# Minibinder substitutions against a Rathayibacter DUF3515 protein

The target is a DUF3515 family protein from an unclassified Rathayibacter.

Target sequence: MEAAPTASAVGCAEIVSRLPSDVVGLAERETDAQGTGAWGEPAQVLLRCGVPDPGPSAQCITERDVDWTIDDSDAAVVVATSDGRDPVVEVVLDAGLTGGREILAALAPAVSSVPATRRCS

Starting binder sequence: SNHTLNVELLSVDENGKPIGIQGTMEVDVRKYTDKQFEKLLKQYVKADPKLMKEYLKEFKKLKAAA

Co-folded model of the target and the binder:
Amino acid sequence: MEAAPTASAVGCAEIVSRLPSDVVGLAERETDAQGTGAWGEPAQVLLRCGVPDPGPSAQCITERDVDWTIDDSDAAVVVATSDGRDPVVEVVLDAGLTGGREILAALAPAVSSVPATRRCS
Amino acid sequence: SNHTLNVELLSVDENGKPIGIQGTMEVDVRKYTDKQFEKLLKQYVKADPKLMKEYLKEFKKLKAAA
């Protein structure tokens, strides 16, 4: 996987260092790019820190005090992007996964290393 | 401070070779587990294995003294 544009930000280093070794039964895998995380074999959950803000979205959910904008327009994946925090974290979930909210909740402590400056709507 | 070390976050090229220092992070050893610090180094310092080993040694020294 490829590093996001600001993957080298200090906030990304703080987030990545705190990523859990297991997410709802999916084991963490090594990645070859800065500011990234991957879980499962084959990987079903992918994280990139330092992505561009995707802009407003109609779908926003909150899990463990982290707000996420959701893009589920593609049948293959669900894309969750952290909202109101800098750097921005993108999580791509295989659409066949159950427990997407539980997965986001498991990632929330790491993402919370970076403070929120606003909330979803 | 007695509990902090400065970690240089390395820039890498497309082949993983270090091309510079992207930033410096002040790490409070009391706020990181050994595993969390090892993950930080693997993503941001592993392109310079000697520096990675030096940071890990200093982290453990400071943590034992804290």

All structures here are predictions, and each verdict on binding is computed from those modelled interfaces rather than measured.

## The binder's second strand, first helix and loops

The first mutant is M25F, in the binder's second strand, where methionine lies against V10, A13 and E14 of the target helix. It ranks worse than the parent sequence, here the starting design. Phenylalanine keeps V10 and E14 but loses A13, perhaps because a rigid ring cannot follow the surface as a flexible chain does.

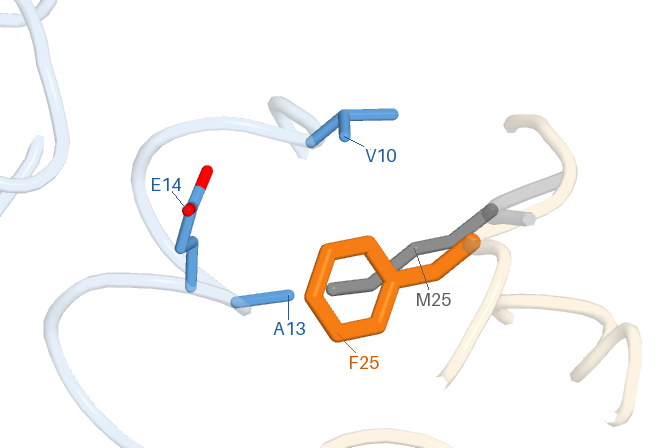
M25F beside target V10, A13 and E14, with the old side chain gray, the new one orange and target residues blue. Throughout, dashed lines are the polar contacts of just the one model drawn; only those that persist from model to model count as bonds in the text.

In the binder's first helix, Y44I replaces a tyrosine that hydrogen-bonds to the backbone of target A7 and G35 and rests against A13 and Q34. The substitution is predicted to destabilize the complex greatly. Isoleucine only grazes A13 and Q34, and binder K42 and Q43 lose polar links to target E30, T31 and T36. Tyrosine's reach and hydroxyl probably help seat this whole stretch.

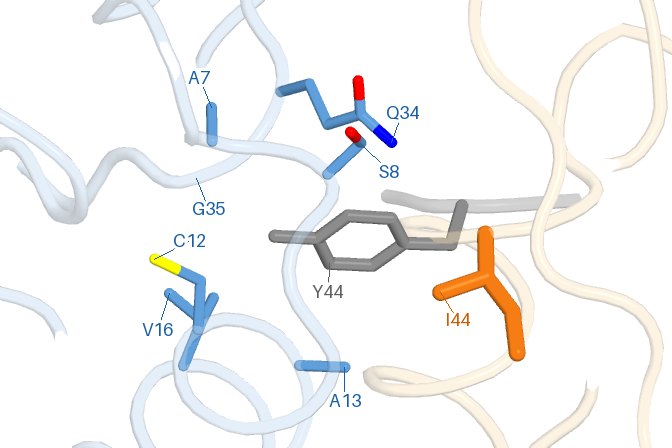
Y44I with target A7, A13, Q34 and G35.

K46S shortens a binder loop residue that just brushes target T31. The ranking stays about the same. Serine makes no lasting contact, suggesting that the lysine contributes little.

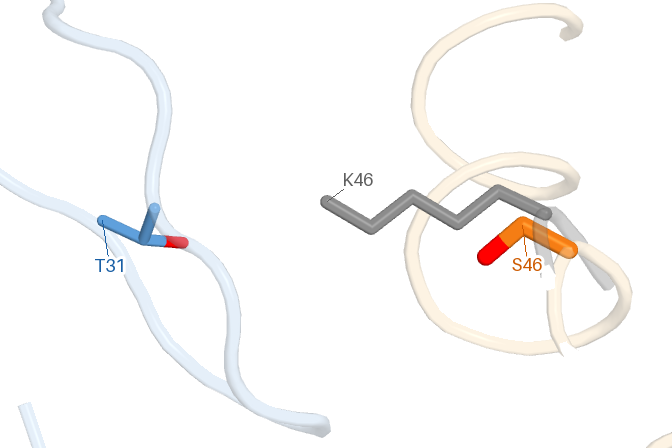
K46S with target T31.

Y32F removes the hydroxyl from a binder loop tyrosine that both hydrogen-bonds to and leans on target R18. This mutant is predicted to boost binding and becomes the parent sequence. The hydrogen bond goes, but the ring now contacts S17 as well as R18. Binder K39, L40 and Q43 gain contact with target V16, S17 and Q34, respectively, while M25 loses V10. A plain ring may let this region settle more closely.

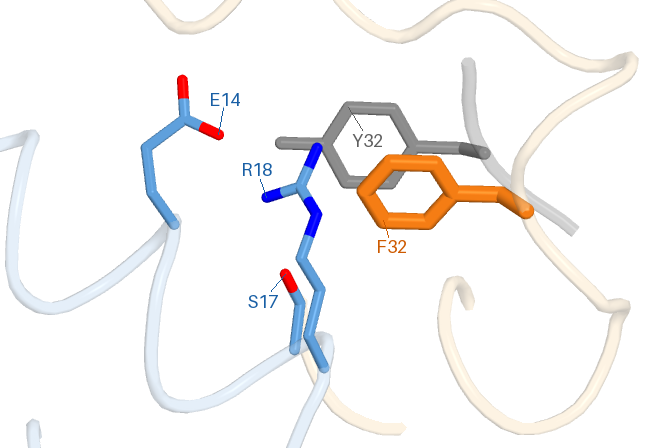
Y32F with target E14, S17 and R18.

## Along the second strand

E26P alters a binder residue with no persistent target contact. Predicted binding is essentially unchanged, and F32 remains the only substitution kept. Proline also stays clear of the target, and the strand apparently tolerates its constrained backbone here.

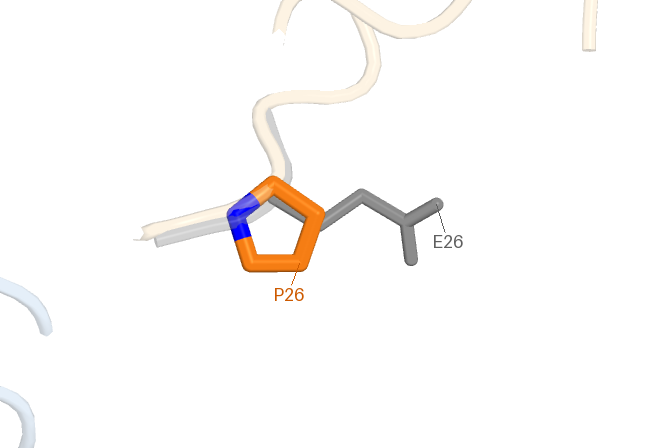
E26P, with no target residue close enough to draw.

M25I returns to the binder methionine, which now touches target A13 and E14. The mutant ranks far worse than the parent sequence. Isoleucine retains only E14. Like phenylalanine it gives up A13, so a long, unbranched side chain seems best suited to covering this face of the helix.

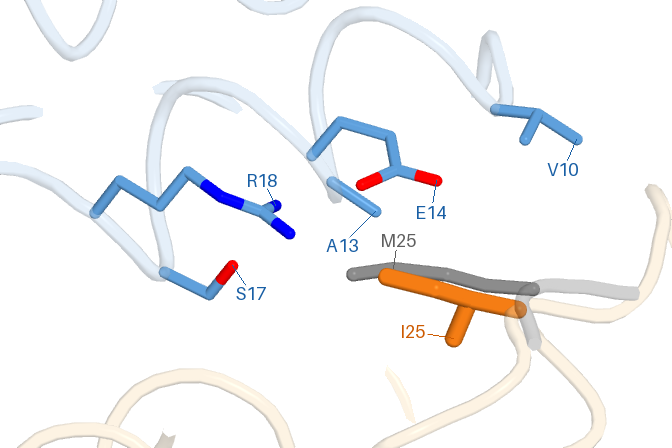
M25I with target V10, A13 and E14.

T24S takes a methyl group from a binder threonine in glancing contact with target V10. The ranking hardly moves. Serine makes the same faint contact, so the methyl appears to add little.

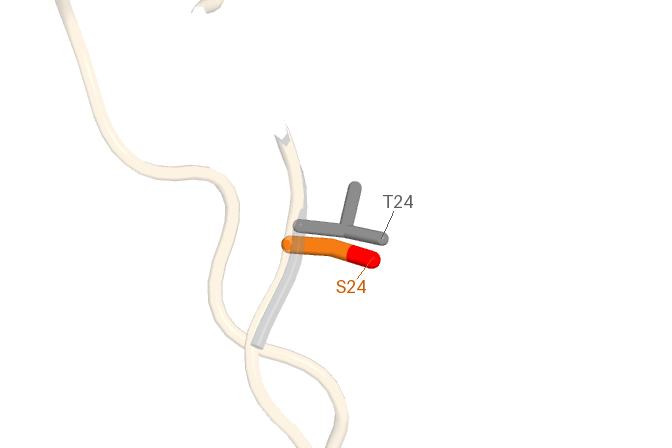
T24S, with no target residue close enough to draw.

## The first helix and position 22

Binder L40 sits against target A13 and S17, and the next mutant enlarges it with L40W. A large loss of binding is predicted. Tryptophan keeps those contacts, reaches V16 and hydrogen-bonds to the A13 backbone. However, binder F32, Q36 and K39 lose their hold on target R18, S17 and V16, respectively. The bulky ring probably makes its contacts by displacing its neighbours.

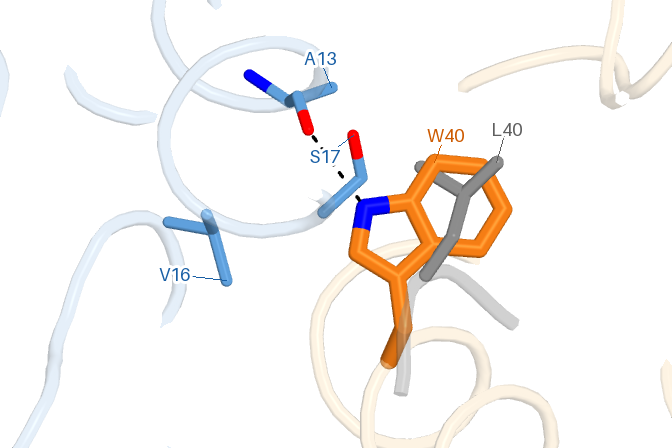
L40W with target A13, V16 and S17.

K39L replaces a binder lysine that lies along target V16 and S17, hydrogen-bonds to the L19 backbone and forms a salt bridge with E28. It is predicted to destabilize the complex. Leucine touches only S17, and binder Q43 loses its hydrogen bond to target T31 and its packing against Q34. The cost may come from losing the lysine's contacts and unsettling a neighbour at the same time.

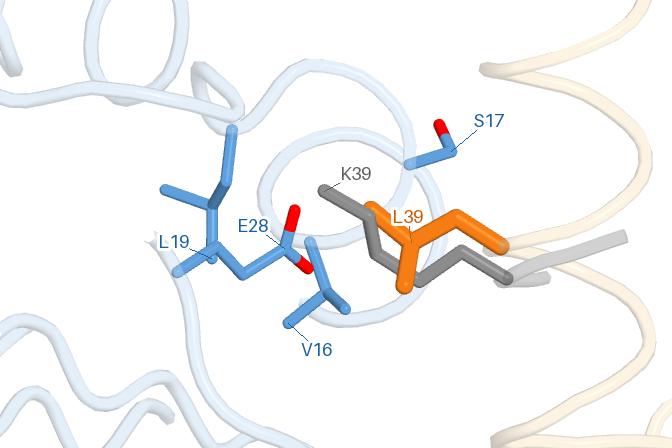
K39L with target V16, S17, L19 and E28.

In the second strand, Q22E puts a negative charge on a binder residue that touches and hydrogen-bonds to target S8. The mutant ranks level with the parent sequence. Glutamate preserves both interactions, as its similar shape and ability to accept a hydrogen bond would allow.

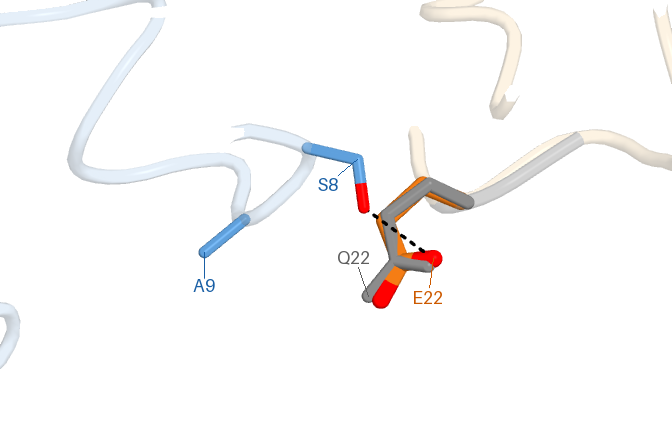
Q22E with target S8 and A9.

Y44G removes the binder's tyrosine side chain, which in this parent sequence contacts target S8, C12, A13 and Q34 and bonds to the A7 and G35 backbone. It is predicted to diminish binding sharply. Glycine makes no stable contact, and binder L10 loses its backbone hydrogen bond to target Q34. Binder Q43 picks up target A7 and A13, but apparently cannot make up for the missing ring.

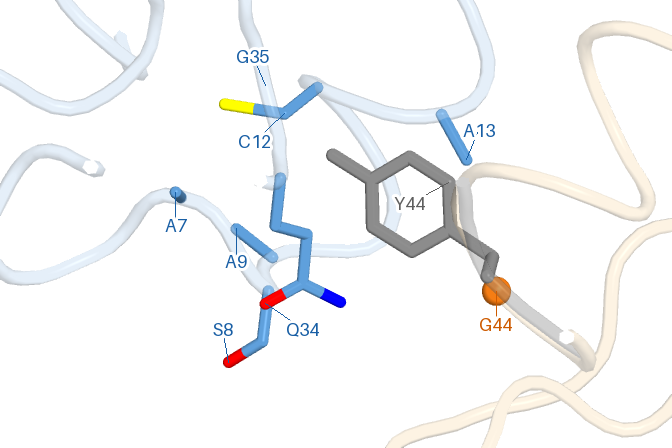
Y44G with target A7, S8, C12, A13, Q34 and G35.

Y44N puts a small polar side chain in place of the same tyrosine, which bridges the target helix and the Q34–G35 loop. This mutant ranks far worse. Asparagine hydrogen-bonds to target Q34 but makes none of the other contacts, and binder Q43 loses its backbone bond to Q34. With isoleucine and glycine also ranking poorly, the site seems to need tyrosine's size, probably along with its hydroxyl.

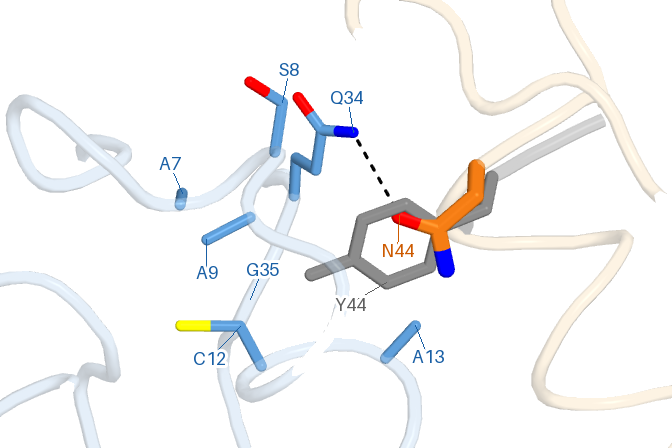
Y44N with target A7, A13, Q34 and G35.

Q22K brings a positive charge to the binder glutamine that hydrogen-bonds to target S8. Predicted binding is about the same. Lysine still lies against S8 but without the hydrogen bond, suggesting that neither that bond nor the charge matters much.

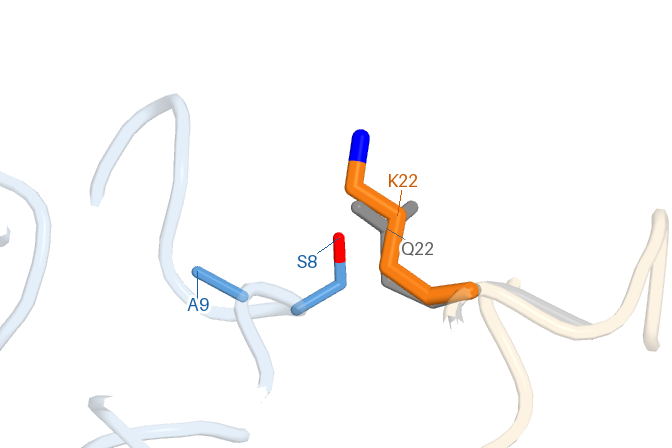
Q22K with target S8 and A9.

## The two strands

T24I makes the binder threonine that skims target V10 larger and nonpolar. It is predicted to stabilize the complex, and the parent sequence now carries both F32 and I24. Isoleucine itself still only skims V10. Elsewhere, binder L9 gains target A9, M25 regains V10, and Q22 trades packing against S8 for a hydrogen bond to Q34, while F32 loses S17 and K39 loses V16. The benefit is probably indirect: isoleucine favors strand structure and may adjust how the strands meet the target helix.

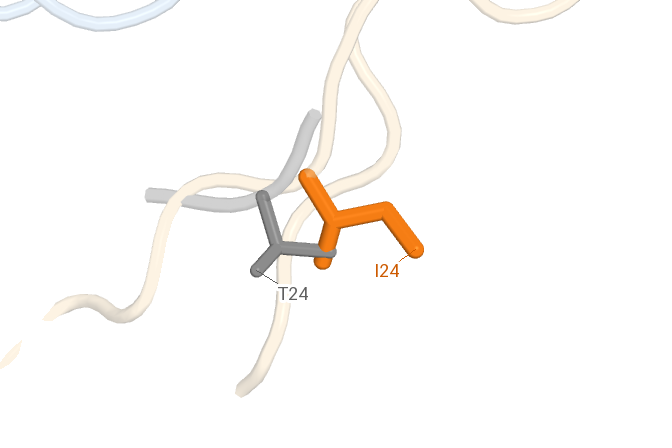
T24I, with no target residue close enough to draw.

In the first strand, L10I changes a binder residue whose backbone hydrogen-bonds to target Q34. The ranking shows no real change. The bond survives, as is reasonable for an interaction that does not use the side chain.

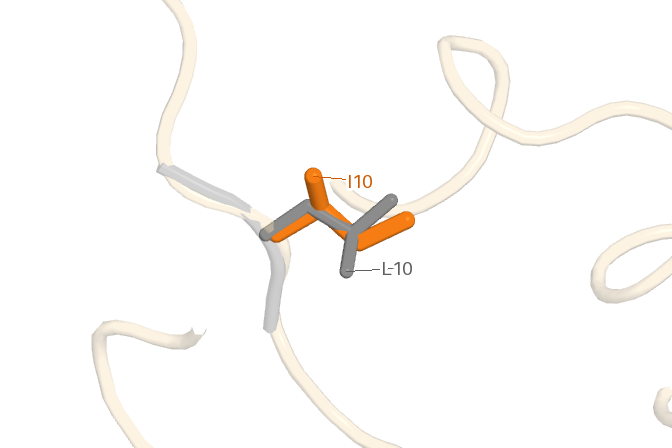
L10I, with no target residue close enough to draw.

## The first helix and the loop before it

K39I replaces the binder lysine, which now touches target S17 and retains its links to L19 and E28. The mutant ranks about level with the parent sequence and is not kept. Isoleucine loses the polar links but contacts V16 and S17, and binder Q36 gains target R18. This added packing, which leucine did not provide, may offset the loss, so the salt bridge appears replaceable.

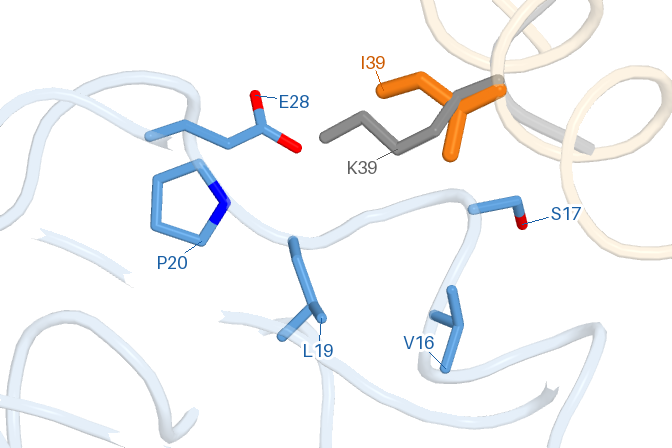
K39I with target V16, S17, L19 and E28.

K31D reverses the charge of a binder loop residue that makes no regular contact with the target. It is predicted to diminish binding. Aspartate makes no contact either, yet binder L9 and Q22 lose target A9, and Q22 shifts from Q34 back to S8, while K39 gains V16. These changes do not reveal how the substitution acts.

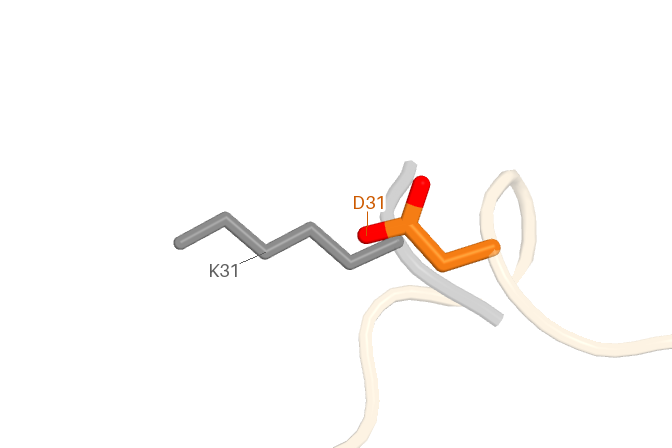
K31D, with no target residue close enough to draw.

K39F places an aromatic ring where the binder lysine reaches target S17, L19 and E28. The complex is predicted to be strongly destabilized. Phenylalanine lies against V16 and E28 with no salt bridge or hydrogen bond, and binder L9 and Q22 lose target A9. Since isoleucine is tolerated, lost charge alone is an unlikely explanation. The ring's bulk beside the acidic E28 may be the larger problem.

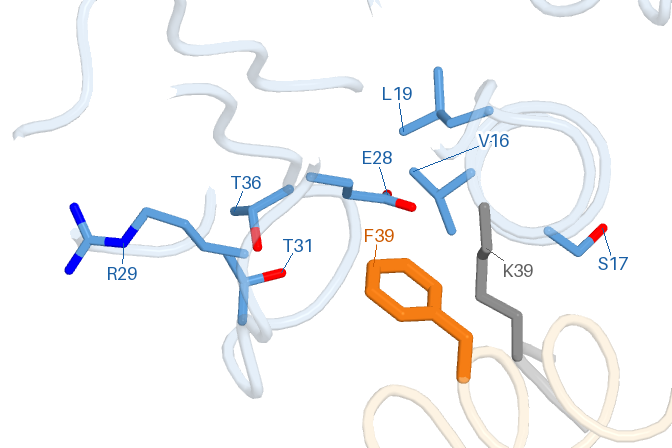
K39F with target V16, S17, L19 and E28.

L40M lengthens the binder leucine that now rests only on target A13. It ranks worse than the parent sequence. Methionine adds S17, and binder F32 and Y44 gain target S17 and C12, so the contacts do not explain the decline. Taken with tryptophan, it suggests that leucine's compact shape fits better than a longer side chain.

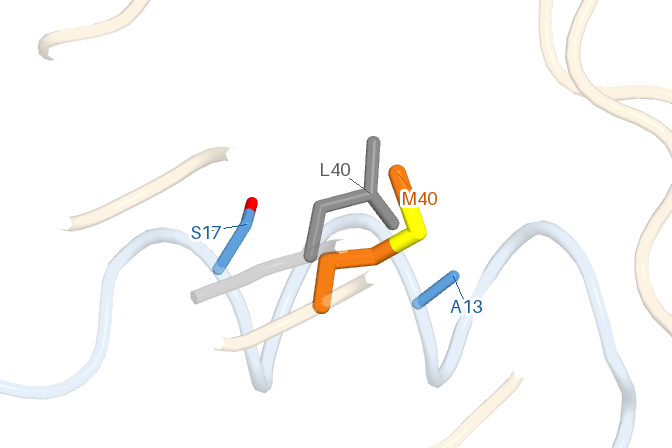
L40M with target A13 and S17.

## The interface as a whole

The best design combines Y32F and T24I. It ranks far better than the starting binder, and its interface is predicted with confidence.

Final binder sequence: SNHTLNVELLSVDENGKPIGIQGIMEVDVRKFTDKQFEKLLKQYVKADPKLMKEYLKEFKKLKAAA

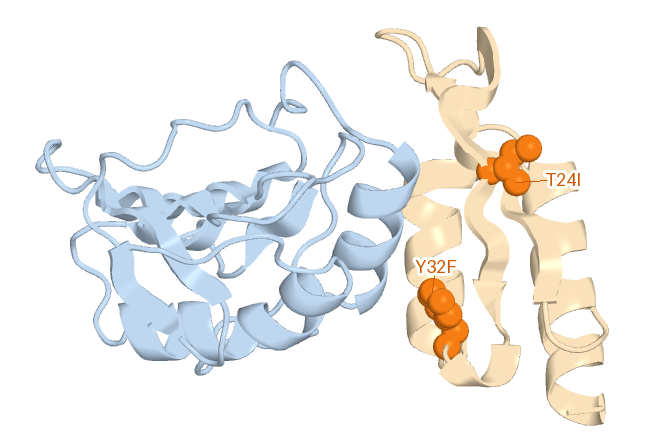
The final complex, with the target pale blue, the binder pale orange and the side chains changed from the start as orange spheres.

The predictions favor a binder that covers the target's A9–R18 helix with well-fitted nonpolar side chains and hydrogen-bonds to the Q34–T36 stretch. Binder Y44 links these regions through its ring and hydroxyl. Flexible methionine at 25 and compact leucine at 40 lie around target A13, alongside binder L9. Phenylalanine is favored at 32, against target R18, and isoleucine at 24, at the interface's edge.

The L10 backbone and Q43 supply hydrogen bonds to the Q34–T36 stretch, and binder K42 and K39 pair with target E30 and E28. Isoleucine can stand in at 39, though Q43 and K42 are untested. Positions 10, 22, 26 and 46 tolerate the substitutions tried.

The models argue against smaller residues at 44, isoleucine or phenylalanine at 25, tryptophan or methionine at 40, leucine or phenylalanine at 39, and aspartate at 31. On this target, added contacts alone do not guarantee better predicted binding, particularly when a larger side chain disturbs its neighbours.